Researcher: The target is SinR, a transcriptional regulator from Bacillaceae, and the binder is a 75-residue helical minibinder.

Target sequence: MMIGENISRIRKQKHFTLSELAERANISKSYLSNIERDLNKNPSIHVIEKLAQVLQVDVMTILGNNREESVTEHEWIRFVQELKTMGIDKETLEDYRPVFEFIRWKNAKNE

Starting binder: SMSIFEQFARIAEKLQKRSKSQQNKLKAQVIRRQALEYAEKLKRGELTPEQEEEFARRLAAEFFRIIKAKLINGE

Where does the binder sit?

Modeller: On a largely helical surface that mixes hydrophobic patches with charged residues. Every structure and outcome here is a computed prediction, and real binding may differ. Each design alters the incumbent, the best binder so far, and is compared with it.

Researcher: R57G removes a helix 3 arginine that touches target Ser70 and holds Glu69 through a salt bridge and a backbone hydrogen bond. Does the binder attach better?

Modeller: Yes, it is predicted to, and this becomes the incumbent. Glycine hardly reaches the target, while binder Glu53 gains contact with target Trp105. Removing bulk may let the helix settle more comfortably.

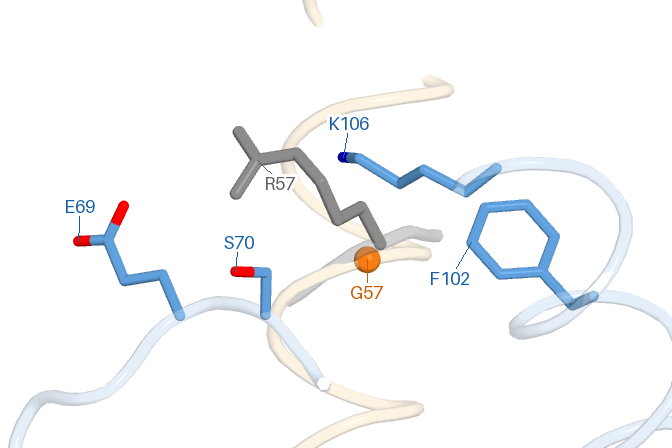
R57G near target Glu69, Ser70, Phe102 and Lys106, with the old side chain gray, the new orange and target residues blue. Throughout, dashed lines are the polar contacts of just the one model drawn; the text counts only contacts that most of the models share.

Researcher: Binder Ile72 lies against target Phe79, Glu82, Leu83 and Met86. Is I72F good or bad for binding?

Modeller: Neither, as modelled, so isoleucine stays. The ring also reaches target Ile88, but binder Leu71 loses target Leu83, suggesting that packing is merely redistributed.

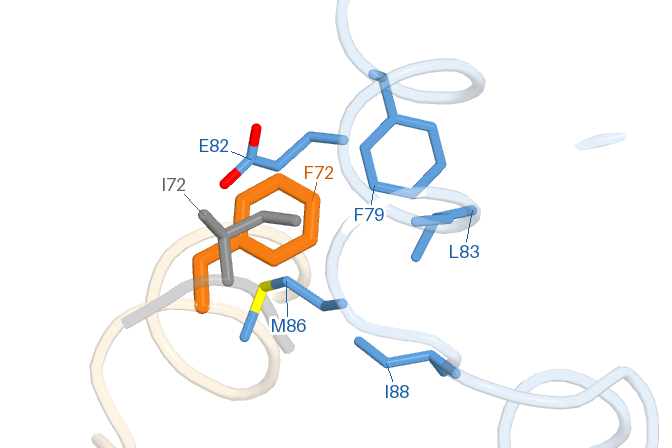
I72F among target Phe79, Glu82, Leu83, Met86 and Ile88.

Researcher: Binder Phe64 nestles among target Val71, Trp76, Phe79 and Ile103. Is binding up, down or flat after F64V?

Modeller: Far down in the prediction, so phenylalanine stays. The binder cannot be placed reliably. Valine is probably too small to fill this hydrophobic pocket.

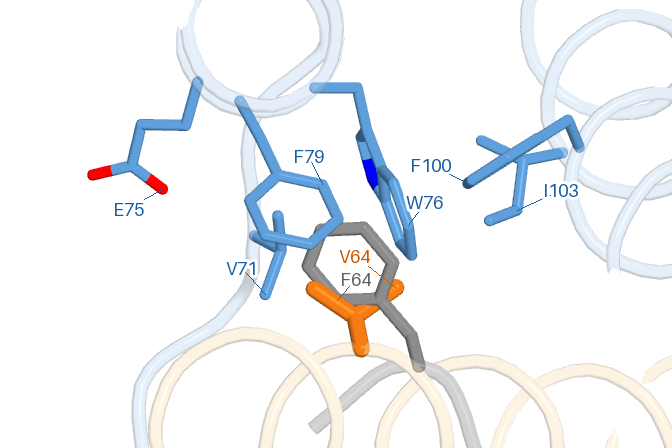
F64V with target Val71, Trp76, Phe79 and Ile103.

Researcher: Binder Phe8 touches target Val99, and binder Ala60 touches target Phe102. Would I regret ordering F8I with A60V?

Modeller: Probably; expected binding is much worse, with no trustworthy arrangement of the complex, and neither is kept. Losing the ring could leave a gap, or valine could crowd Phe102, but their effects cannot be separated.

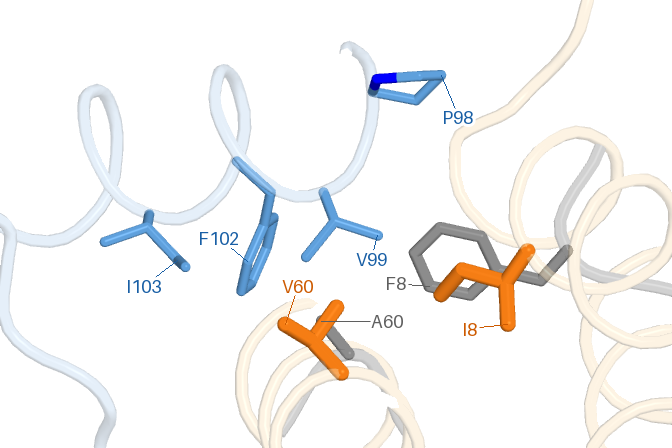
F8I and A60V near target Pro98, Val99, Phe102 and Ile103.

Researcher: My budget covers only improvements. Does R58K qualify, where the arginine rests on target Glu69?

Modeller: It doesn't; predicted binding is flat, and the incumbent stands. Lysine keeps the contact and the positive charge, which likely makes it equivalent.

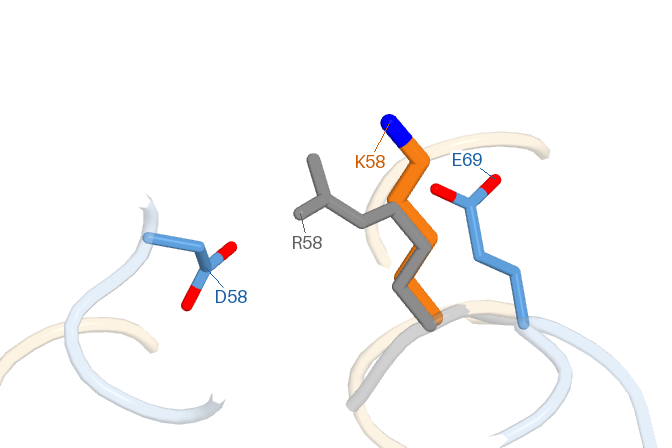
R58K beside target Asp58 and Glu69.

Researcher: Gln34, in binder helix 2, only grazes target Asp58. Does Q34R make the binder attach better?

Modeller: Yes, in the model, and it is carried forward. Arginine forms a salt bridge with Asp58, so its reach and positive charge plausibly explain the gain.

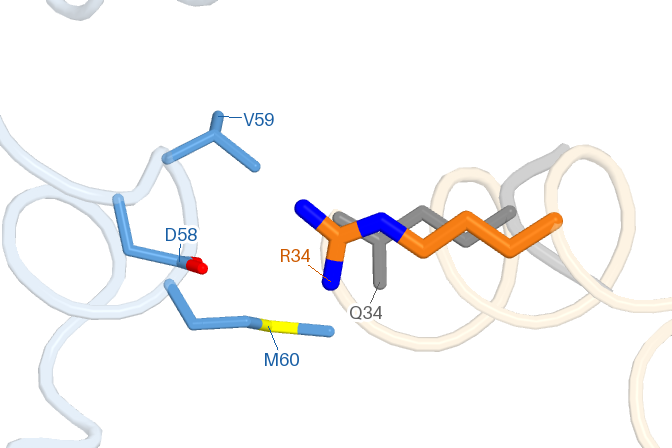
Q34R near target Asp58, Val59 and Met60.

Researcher: Binder Lys70 just brushes target Tyr96. Is K70R good or bad?

Modeller: Neither, by prediction, so lysine stays. Arginine also scarcely meets Tyr96, suggesting that this position is too peripheral for the exchange to matter.

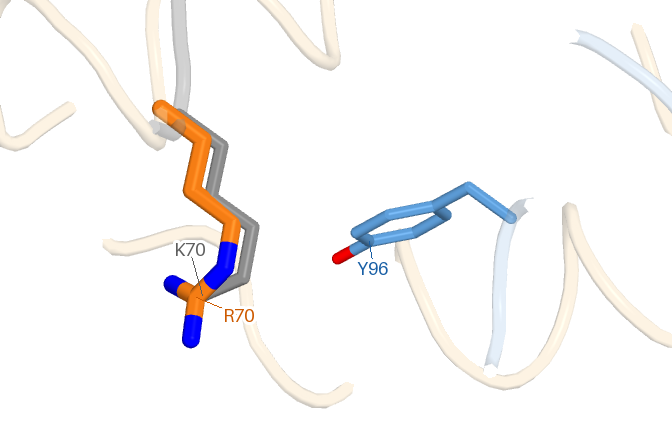
K70R beside target Tyr96.

Researcher: Binder Gln22 hydrogen-bonds to Asn42 in a target loop. Up, down or flat after Q22M?

Modeller: Computed binding is flat, and glutamine remains. Methionine lies against Asn42 instead, perhaps making up in packing for the lost hydrogen bond.

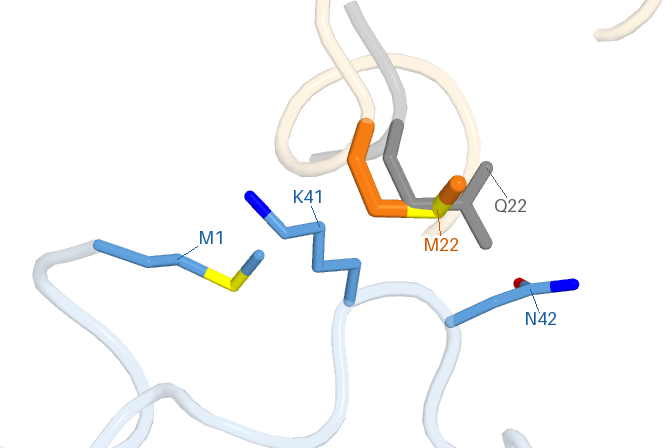
Q22M near target Met1, Lys41 and Asn42.

Researcher: Binder Ile11 contacts target Tyr96 and Pro98, while binder Glu62 contacts target Met60. Would I regret I11V with E62Q?

Modeller: No, the pair improves predicted binding, and both join the incumbent. Val11 keeps those contacts and adds target Val99, while Gln62 now meets target Glu68. A smaller side chain may seat helix 1 better, or losing a negative charge may suit the acidic target loop. Neither substitution can be credited alone.

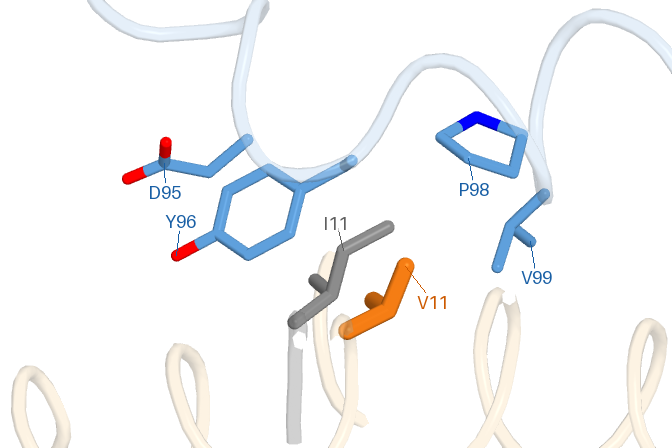
I11V with target Asp95, Tyr96, Pro98 and Val99.

Researcher: Binder Arg33 forms a salt bridge with target Glu49. Does R33K earn a place in my budget?

Modeller: It doesn't; modelled binding is about level, so arginine stays. Lysine makes the same bridge, suggesting that either positive side chain serves.

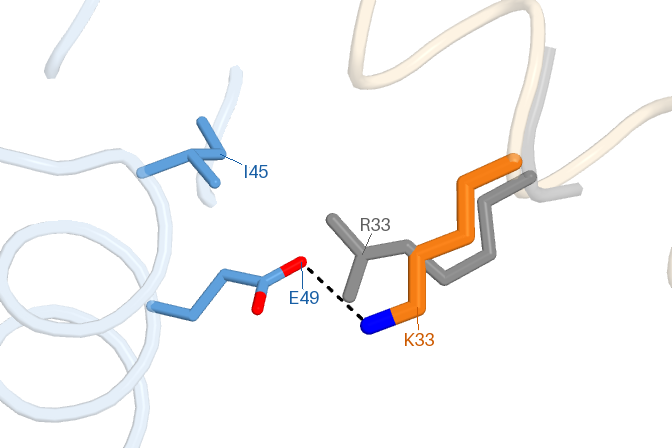
R33K beside target Ile45 and Glu49.

Researcher: Binder Lys14 lies against target Asp95 and pairs with its charge. Is attachment better after K14R?

Modeller: No, it is expected to be about as before, and lysine is retained. Arginine adds a hydrogen bond to the Asp95 backbone, but the salt bridge that both make probably matters more.

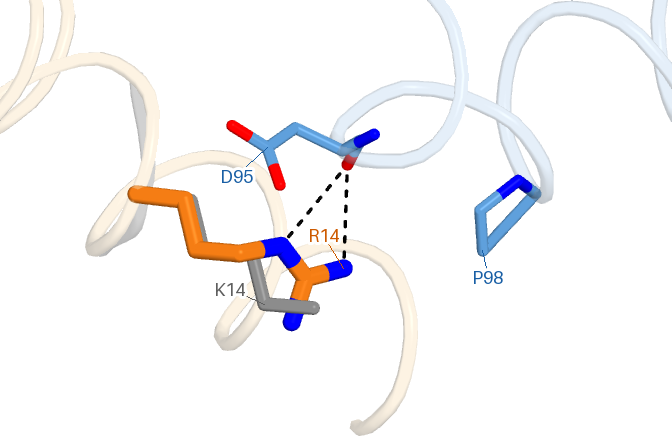
K14R near target Asp95 and Pro98.

Researcher: Phe63, in binder helix 3, leans on target Val99. Good or bad: F63L?

Modeller: Good for predicted binding, giving a new incumbent. Leucine still touches Val99, binder Gln29 gains target Ile45, and binder Arg58 forms a salt bridge with target Glu69. The local contact doesn't explain the gain, though reduced bulk may permit these adjustments elsewhere.

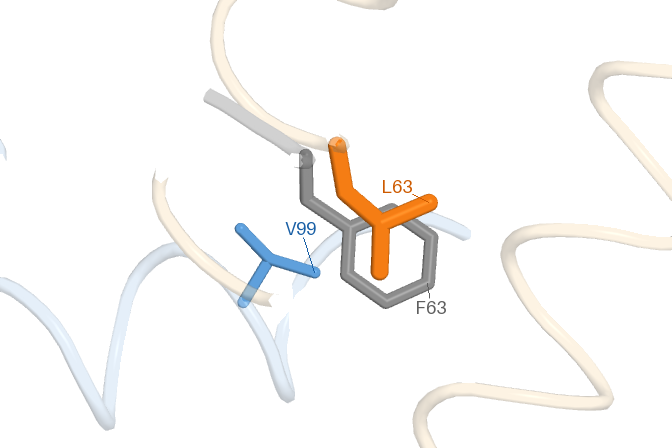
F63L against target Val99.

Researcher: Binder Leu71 touches target Leu83 and Tyr96. Does L71Y send binding up, down or nowhere?

Modeller: The prediction is flat, so leucine stays. Tyrosine reaches target Thr92 and Leu93 and hydrogen-bonds to Tyr96, but leaves Leu83. The gains and losses may cancel.

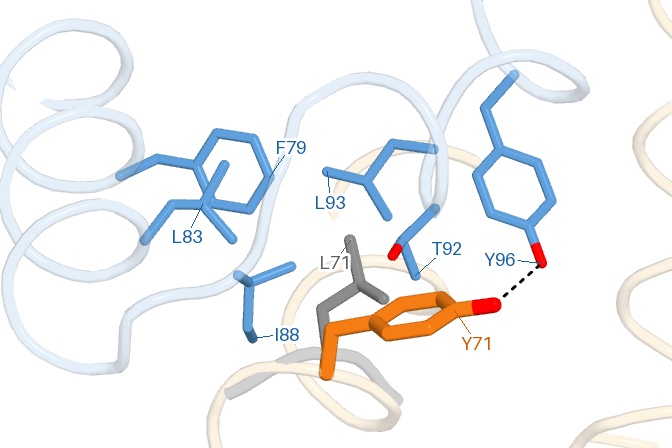
L71Y among target Leu83, Thr92, Leu93 and Tyr96.

Researcher: Binder Ala56 sits on target Phe102, and binder Lys68 on target Phe79. Would I regret ordering A56S with K68Y?

Modeller: Not really; computed binding hardly changes, though neither is adopted. Both contacts persist, and Tyr68 hydrogen-bonds to target Arg78, while binder Glu53 loses target Trp105. The substitutions could each be neutral or could offset one another.

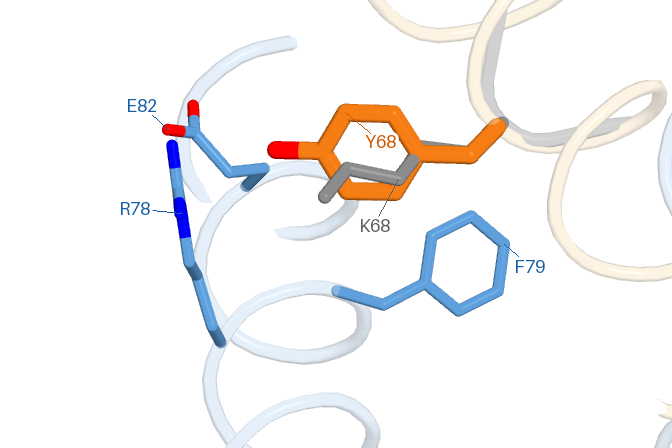
K68Y near target Arg78, Phe79 and Glu82.

Researcher: Binder Lys27 runs along target Met60, Leu63 and Gly64, hydrogen-bonding to the Gly64 backbone. Binder Ile67 contacts target Tyr96, Val99 and Phe100. Does K27N with I67A qualify for my budget?

Modeller: It doesn't; predicted binding falls, and the incumbent holds. Asn27 touches target Leu63 and Asn65 without that hydrogen bond, and Ala67 keeps only Tyr96. Shortening either side chain, or both, could be responsible.

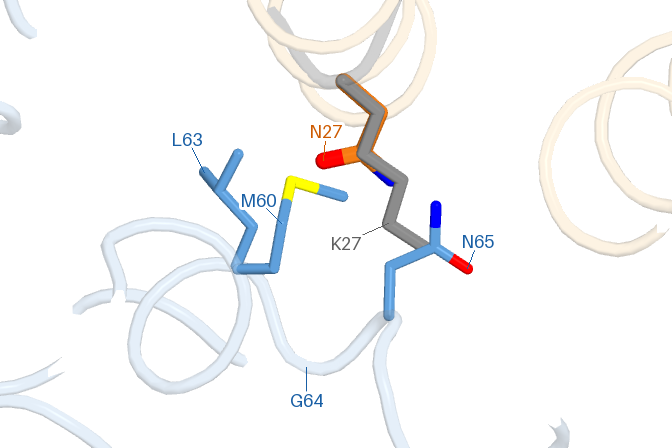
K27N with target Met60, Leu63, Gly64 and Asn65.

Researcher: Binder Val11 fits against target Tyr96, Pro98 and Val99. Does the binder attach better with V11Y?

Modeller: No, it is predicted to attach far less well, so valine stays. Tyrosine trades Val99 for target Asp95, binder Lys14 loses its salt bridge to Asp95, and binder Phe8 loses Pro98. The large ring probably displaces its neighbours on helix 1.

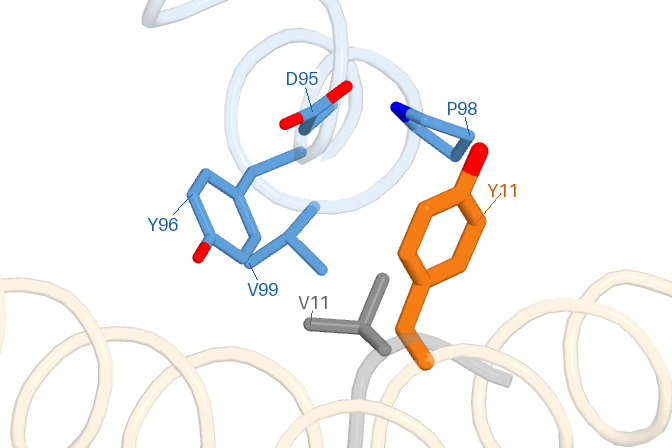
V11Y among target Asp95, Tyr96, Pro98 and Val99.

Researcher: Which design ranks highest overall?

Modeller: The one carrying I11V, Q34R, R57G, E62Q and F63L, which is predicted to bind far better than the start, with a confidently modelled interface.

Its sequence: SMSIFEQFARVAEKLQKRSKSQQNKLKAQVIRRRALEYAEKLKRGELTPEQEEEFAGRLAAQLFRIIKAKLINGE

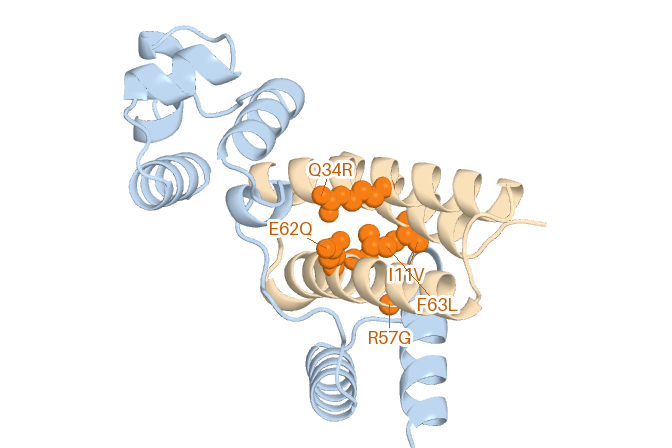
The whole final complex, with the target pale blue, the binder pale orange and side chains that differ from the start as orange spheres.

Researcher: What does this target want from a binder?

Modeller: The predictions favor a hydrophobic core, with a large residue like binder Phe64 filling the pocket around target Trp76 and Phe79. Binder Phe8, Ala60 and Ile67 cover the target surface from Tyr96 to Phe102 and seem worth keeping, although that evidence comes from paired substitutions. Binder positions 71 and 72 accept aromatic rings without benefit.

Elsewhere on the binder, they favor modest size: glycine over arginine at 57, leucine over phenylalanine at 63, and a compact hydrophobic residue at 11, where valine is favored in company with Gln62.

Around the core, they favor positive side chains facing target acids: arginine at binder position 34 for Asp58, and either lysine or arginine at 14 for Asp95 and at 33 for Glu49. They argue against valine at binder position 64, a bulky ring at 11, and shortening 27 and 67 together. An extra contact or hydrogen bond does not by itself ensure better predicted binding.